The target is ClpS from Actinomycetes, an adapter protein of the ATP-dependent Clp protease. Its binding site combines loop, strand and helix residues.

Target sequence, possibly a single domain: MTTPVATEQTQVEPAGAEVGAEDSPWQTVVWNDPVNLMSYVTYVFQKLFGYSRDHATKLMLDVHHKGRATVSSGSREKVEADVTRLHAAGLWATMEKA

Starting binder, an antibody Fv: VH: DVQLQESGPSLVKPSQTLSLTCSVTGDVIKVNAWSWIRKFPGNRLEYMGYVEYSGSTNYNPSLKSRISITRDTSKNQYYLDLNSVTTEDTATYYCANFTMVYWGQGTLVTVSA VL: DIVLTQSPATLSVTPGNSVSLSCRASQSILTSLHWYQQKSHESPRLLIKYVSNLLSGIPSRFSGSGSGTDFTLSINSVETEDFGMYFCQQWTGSSTTFGGGTKLEIK

The predicted pose of the binder on its target:
């Protein structure tokens, strides 16, 4: 079962940081790690985030081709949990402010 | 498999720029961000910074005023420039991929008058 | 700026005995802690990523544990090829630092 993933909302870029910080102040970034198979990375994104195969594949291709991708966003606590789960799955993951 | 090799001068005079090249061969599409690390006499390691395929960089704050890491993706070569060196920059310099699974063999650079 | 403090600086052990190496972070790094081995005249070798994930080809006598600020690398029944330097390393995305290292030497 996959959870449909869409950008939670269309971001409007007003002046100031309050809108971005409150809506999704933190981002989870996965970095390319050549020891991980592309199919495994796709599987992890589906398993942890409930993404469709097509969406997880697009994120994996961004990791592989561009070196990194933002794979989730949210509160600090949500993103810390996401990063910890990605580490347990053996993926290189960090968090950063949006 | 991915291989990395450092090249450049082994001796640099104080106040000059230390310039090194990292050449990446083998399965080069697996690697798209590159790091420089150095080991001082006394076995202390220092992470210097990285460059992404896009050209974006992240530098150790202690080096930020002196360091430049660049790349030429058409040659699979990545470069370290460290300006205004002193004898305290004498170290073995390593290139590595971003996740530091693949390392070059290292090159000793001595800074002396 | 995150400081990693490794202890002890030198650890002398008779082959066959077990050891533990400590790495302490100046602030929480969650599980973003990695361990490297470096033998004389060699490049560093990544042993363990994210606290406890052994890389392929690393002997099972190596293990890691910890979270937050306190981390341990354990070697069960040290072998002669294990002597050398051990470094912890953290990367939380914005900064990357190494610990000062622990030298593992024959007693």
């Amino acid at each position: 079962m996959t959870t449909p993933v869409a950008t939670e909302q269309t971001q409007v870029e007003p002046a100031g940081a309050e809108v971005g910080a409150e809506d999704s102040p933190w981002q989870t970034v996965v970095w390319n790690d050549p020891v991980n198979l592309m199919s495994y990375v796709t599987y992890v994104f589906q398993k942890l985030f409930g993404y469709s195969r097509d969406h997880a594949t697009k994120l994996m291709l961004d990791v592989h081709h561009k070196g990194r991708a933002t794979v989730s966003s949210g509160s600090r606590e949500k993103v810390e949990a996401d990063v910890t789960r990605l580490h347990a799955a053996g993926l290189w993951a960090t968090m950063e402010k949006a | 498999d991915v291989q990395l090799q450092e090249s450049g001068p082994s001796l640099v005079k104080p106040s000059q720029t230390l310039s090194l090249t990292c050449s990446v061969t083998g399965d080069v599409i697996k690697v798209n961000a590159w790091s420089w690390i150095r080991k001082f006499p006394g076995n202390r390691l220092e992470y210097m910074g990285y460059v992404e395929y896009s050209g974006s960089t992240n530098y150790n704050p202690s080096l930020k005023s002196r360091i430049s890491i660049t790349r030429d993706t058409s040659k699979n070569q990545y470069y370290l420039d460290l300006n205004s060196v002193t004898t305290e920059d004498t170290a073995t310099y390593y290139c590595a991929n971003f996740t530091m699974v693949y390392w070059g063999q290292g090159t000793l650079v001595t800074v002396s008058a | 700026d995150i400081v990693l403090t490794q202890s002890p600086a030198t650890l002398s052990v008779t082959p066959g005995n077990s050891v533990s190496l400590s790495c302490r972070a100046s602030q929480s790094i969650l599980t973003s802690l990695h361990w490297y081995q470096q033998k004389s005249h060699e490049s560093p070798r990544l042993l363990i990523k994210y606290v406890s994930n052994l890389l392929s080809g690393i002997p099972s006598r190596f293990s890691g544990s910890g979270s937050g600020t306190d981390f341990t690398l354990s070697i069960n029944s040290v072998e002669t090829e294990d002597f050398g330097m051990y470094f912890c390393q953290q990367w939380t995305g914005s900064s990357t630092t190494f610990g000062g290292g622990t030298k593992l030497e024959i007693k």

The site includes target tryptophans W31 and W92, the loop from N32 to N36, helical H87, and the stretch from H64 to R68. Binder residues are marked heavy or light, and numbering runs sequentially along each chain. All structures and binding outcomes here come from computation, and none is measured.

## Trial 1: light 31

How does the starting design respond to light T31G, in CDR-L1?

Result: The modelled interface deteriorates. The threonine hydrogen-bonds to target H87, whereas glycine has no side chain and makes no lasting contact. The missing bond probably explains the loss. The starting design remains the running best.

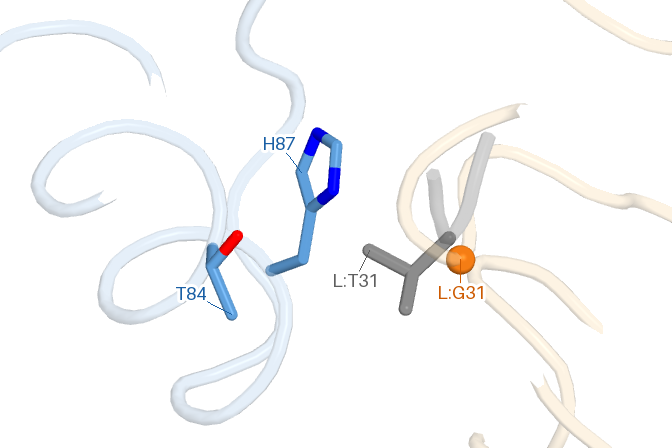
Light T31G near target T84 and H87, with the old side chain gray, the new one orange and target residues blue. Throughout, dashed lines are the polar contacts of just the one model drawn; a bond that most other predictions lack is treated as absent in the text.

## Trial 2: heavy 99

What does heavy T99P do in CDR-H3?

Result: The design is more likely to bind, by the model, and becomes the running best. Proline keeps threonine's contact with target W92 but gives up its hydrogen bond and packing with target D33. Light L46 now meets target W92, while heavy F98 and V101 lose their packing against target W31 and V35, respectively. A rigid, nonpolar ring may suit the neighbouring tryptophan well enough to outweigh these losses.

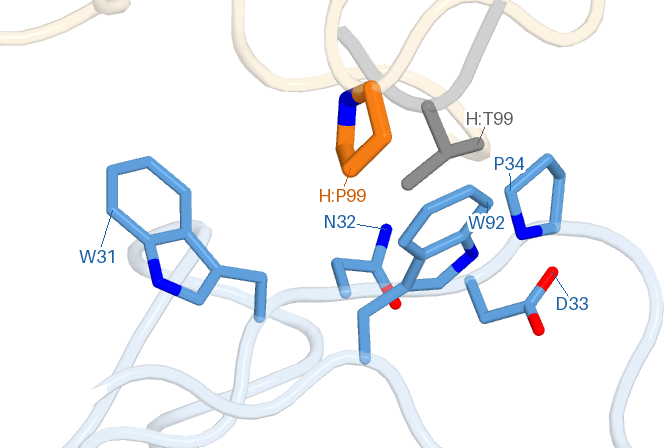
Heavy T99P beside target W31, D33 and W92.

## Trial 3: heavy 53 and 99

What follows when heavy Y53S, in CDR-H2, accompanies the reversal heavy P99T?

Result: The pair is expected to hurt and is dropped. Serine hydrogen-bonds to the target K66 backbone, where tyrosine had no stable contact. Threonine lies against target D33 and W92, and heavy F98 and V101 regain their packing. However, heavy K30 loses target N32 and P34, and heavy N32 loses target G67. Removing proline is a plausible cause given trial 2, though the two substitutions are not separated here.

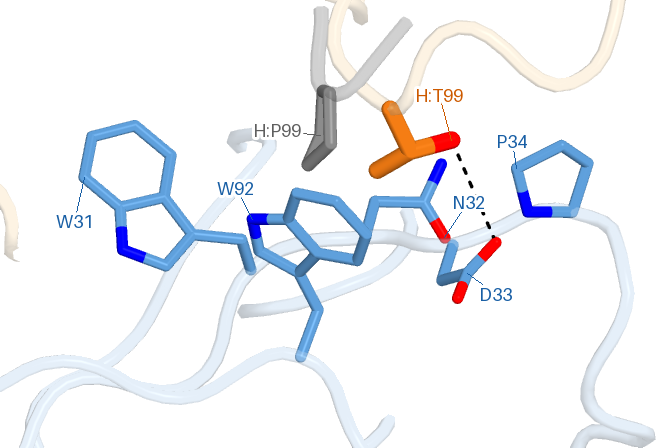
Heavy P99T beside target W31, D33 and W92.

## Trial 4: heavy 31 and light 50

How do heavy V31S, in CDR-H1, and light Y50N, in CDR-L2, fare together?

Result: The modelled interface improves, and both join the running best. Serine grazes target H65 and K66, where valine made no persistent contact. The light-chain tyrosine lay against target H87, L91 and W92 and hydrogen-bonded to the A93 backbone. The smaller asparagine keeps H87 and bonds to the L91 backbone instead. Heavy K30 loses its backbone hydrogen bond to target N32. Compact polar residues may fit these spots better, but neither substitution can be credited alone.

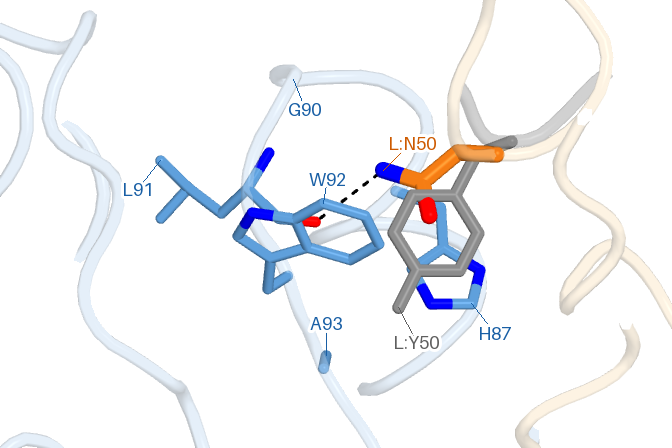
Light Y50N among target H87, L91, W92 and A93.

## Trial 5: heavy 53 and light 93

What comes of combining heavy Y53I with light G93R, in CDR-L3?

Result: Predicted binding stays about the same, and neither is kept. Isoleucine rests against target K66, which tyrosine only brushed. Glycine skimmed target T94 and M95, while arginine contacts target W31 and forms a salt bridge with E96. It also approaches the positive target R68, so repulsion may offset the gains.

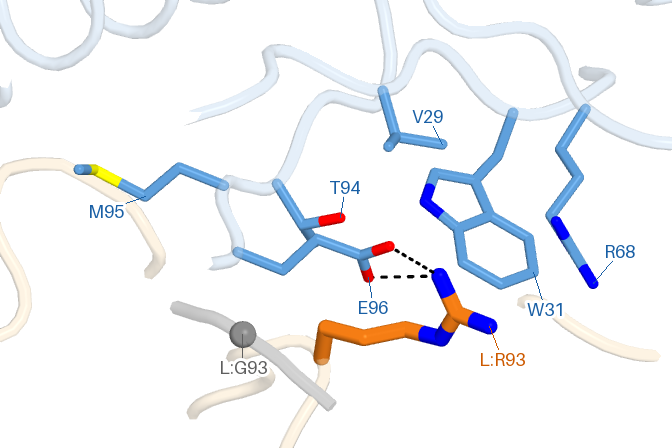
Light G93R near target W31, R68 and E96.

## Trial 6: light 55

Does light L55M, in CDR-L2, alter the prediction?

Result: The modelled interface is essentially unchanged, so leucine stays. Neither side chain engages the target consistently. Heavy V101 gains contact with target W92, without evident benefit.

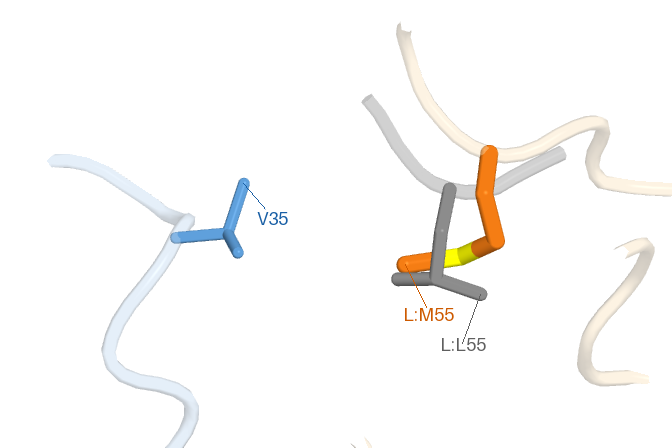
Light L55M near target V35.

## Trial 7: heavy 98

What is the effect of heavy F98H, in CDR-H3?

Result: The design is about as likely to bind, by the model. Phenylalanine only grazes target W31 in the running best, so there is probably little to lose when histidine makes no lasting contact. The substitution is not retained.

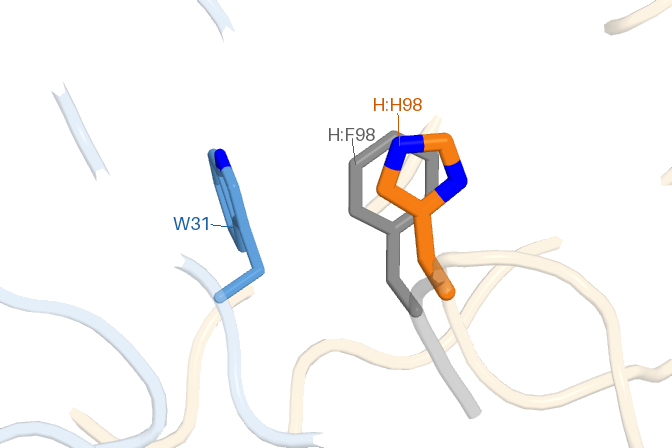
Heavy F98H near target W31.

## Trial 8: heavy 99

How does the running best respond to heavy P99K?

Result: Binding becomes less likely, by the model, and proline stays. Lysine still contacts target W92, but light W91 loses its own contact with that ring. A long, charged side chain may disturb the nonpolar cluster, or the loop may need proline's rigidity.

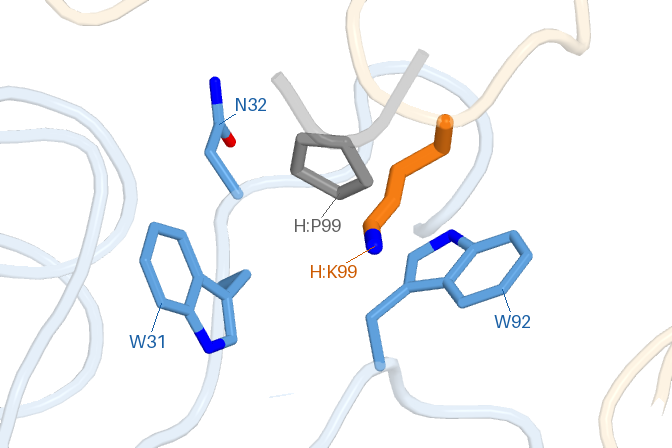
Heavy P99K beside target W31, N32 and W92.

## Trial 9: heavy 33

What happens with heavy A33S, in CDR-H1?

Result: It is expected to make little difference and is set aside. Alanine has no regular target partner, and serine merely brushes target W31. The added hydroxyl finds no hydrogen bond across the interface.

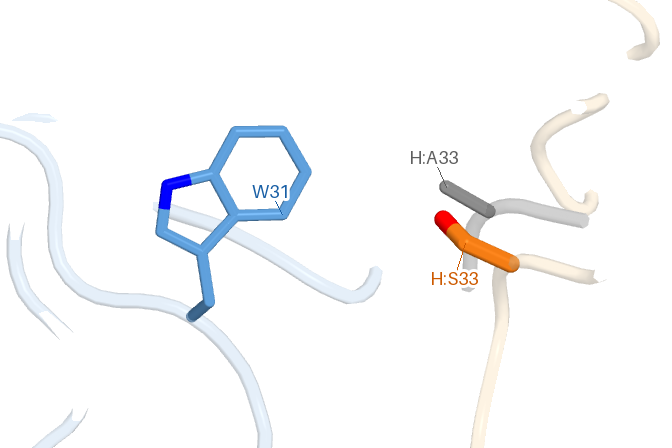
Heavy A33S near target W31.

## Trial 10: heavy 50

What does heavy Y50F do in CDR-H2?

Result: The modelled interface holds level, and tyrosine remains. Both rings sit against target W31, which suggests that this contact does not need the hydroxyl.

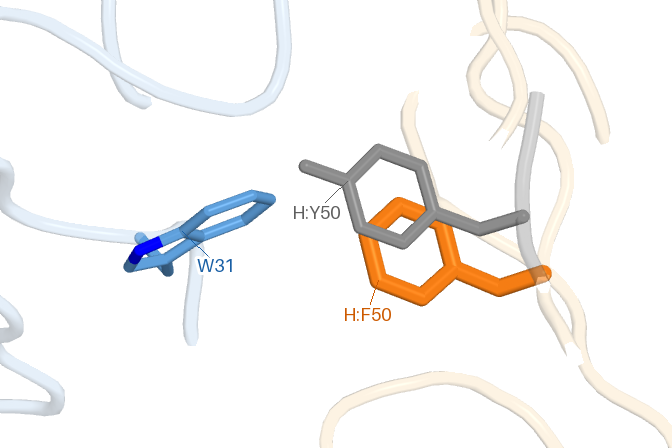
Heavy Y50F beside target W31.

## Trial 11: light 34 and 50

How does light H34M, in CDR-L1, fare alongside light N50K?

Result: The modelled interface deteriorates sharply, and both are discarded. Methionine contacts target W92, as histidine did. Lysine keeps target H87 and reaches W92, but lacks asparagine's hydrogen bond to the L91 backbone. The lost bond, the added charge or the missing histidine ring could each contribute.

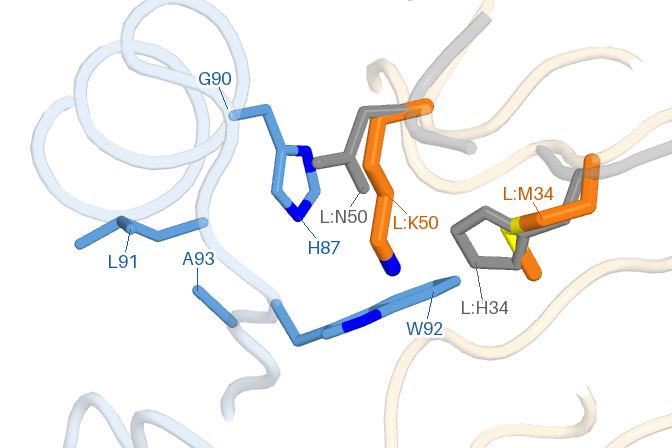
Light N50K and H34M near target H87, L91 and W92.

## Trial 12: heavy 102

Does heavy Y102L, in CDR-H3, shift the outcome?

Result: Predicted binding hardly moves, and the running best stands. Tyrosine leans against target P34, while leucine has no sustained contact, so that packing appears dispensable.

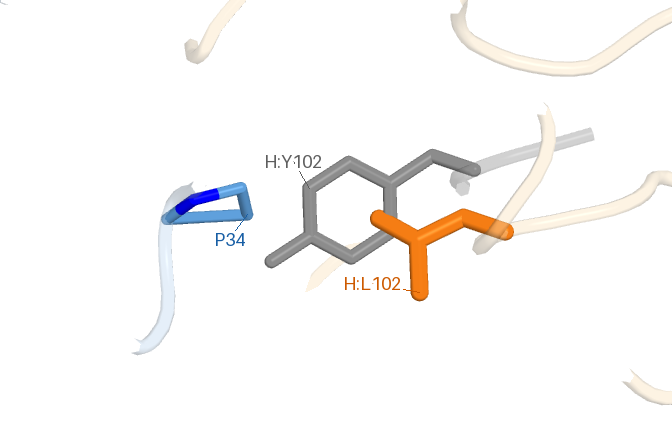
Heavy Y102L near target P34.

## Trial 13: heavy 29 and light 50

What follows from heavy I29S, in CDR-H1, with the reversal light N50Y?

Result: Together they are expected to hurt, and neither is kept. Serine skims target N32, where isoleucine had no stable contact. Tyrosine recovers its packing with target L91 and W92 and moves the backbone hydrogen bond from L91 to A93. Meanwhile, light K49 loses its salt bridge to target D33. Like trial 4, this suggests a preference for asparagine, although both trials include a second substitution.

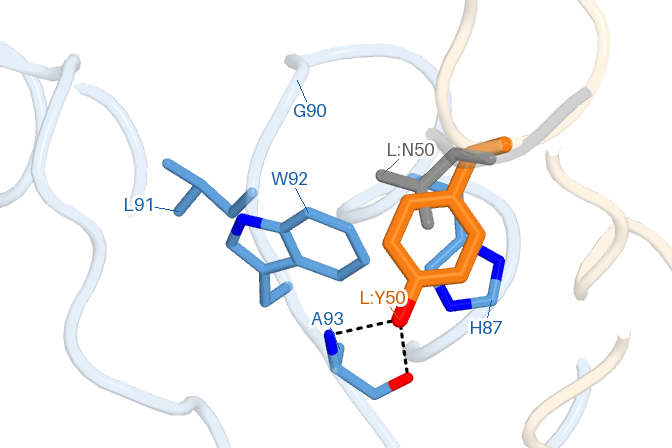
Light N50Y among target H87, L91, W92 and A93.

## Trial 14: heavy 32

What is the effect of heavy N32E, in CDR-H1?

Result: The modelled interface is about as good as before, and asparagine stays. Glutamate trades packing against target G67 for faint contact with target N32 and P34. Its neighbours may compensate: heavy I29 meets target P34, while heavy S31 contacts target K66 and hydrogen-bonds to the H64 backbone.

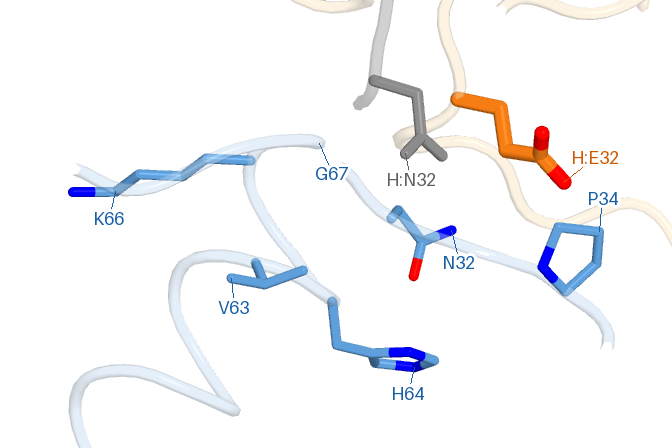
Heavy N32E near target N32, P34, H64, K66 and G67.

## Trial 15: light 55

How does the running best respond to light L55Y?

Result: The substitution is expected to help and is carried forward. Leucine made no lasting contact, but tyrosine hydrogen-bonds to target D33 and lies against D33 and V35. Its ring and hydroxyl seem to supply the shape and hydrogen-bond donor that leucine and methionine both lack.

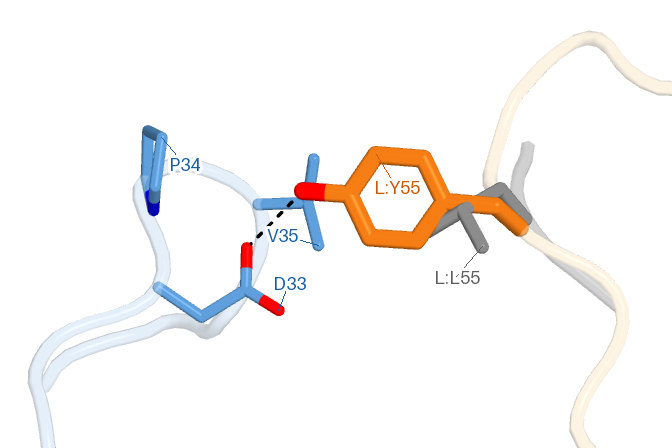
Light L55Y near target D33, P34 and V35, with the old binder overlaid on the new pose.

## The final design

The best design overall carries heavy V31S and T99P with light Y50N and L55Y. By the model, it is far more likely to bind than the start, and its interface is predicted with confidence.

Final sequence: VH: DVQLQESGPSLVKPSQTLSLTCSVTGDVIKSNAWSWIRKFPGNRLEYMGYVEYSGSTNYNPSLKSRISITRDTSKNQYYLDLNSVTTEDTATYYCANFPMVYWGQGTLVTVSA VL: DIVLTQSPATLSVTPGNSVSLSCRASQSILTSLHWYQQKSHESPRLLIKNVSNLYSGIPSRFSGSGSGTDFTLSINSVETEDFGMYFCQQWTGSSTTFGGGTKLEIK

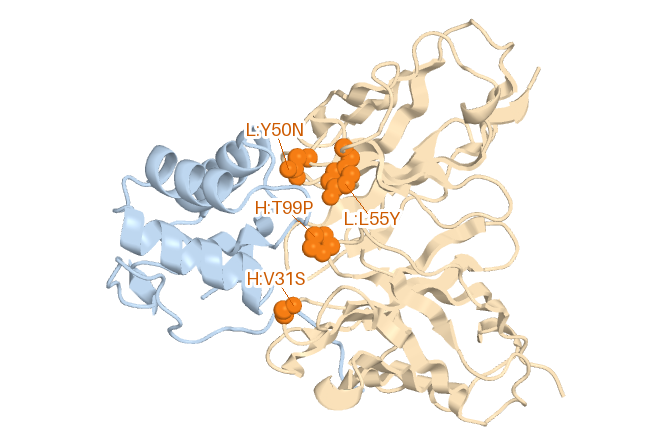
The whole final complex, with the target pale blue, the binder pale orange and side chains that differ from the start as orange spheres.

## What this target wants

The predictions favor rings and nonpolar side chains around the target's tryptophans. Heavy P99 and light W91 contact both, light H34 and L46 flank target W92, and either tyrosine or phenylalanine at heavy 50 suits target W31.

Around this core, they favor well-placed polar groups. Light T31 hydrogen-bonds to target H87, light Y55 and K49 engage target D33, and heavy E52 pairs with target R68, though the salt bridges are never tested directly. Light N50, bonded to the target L91 backbone, and heavy S31 are supported only by paired substitutions.

The predictions argue against glycine at light 31, threonine or lysine at heavy 99, and especially light M34 combined with K50. The changes tried singly at heavy 32, 33, 98 and 102 matter little. Extra contact alone is no guarantee of better predicted binding: the clearest gains come from proline beside target W92 and tyrosine reaching target D33.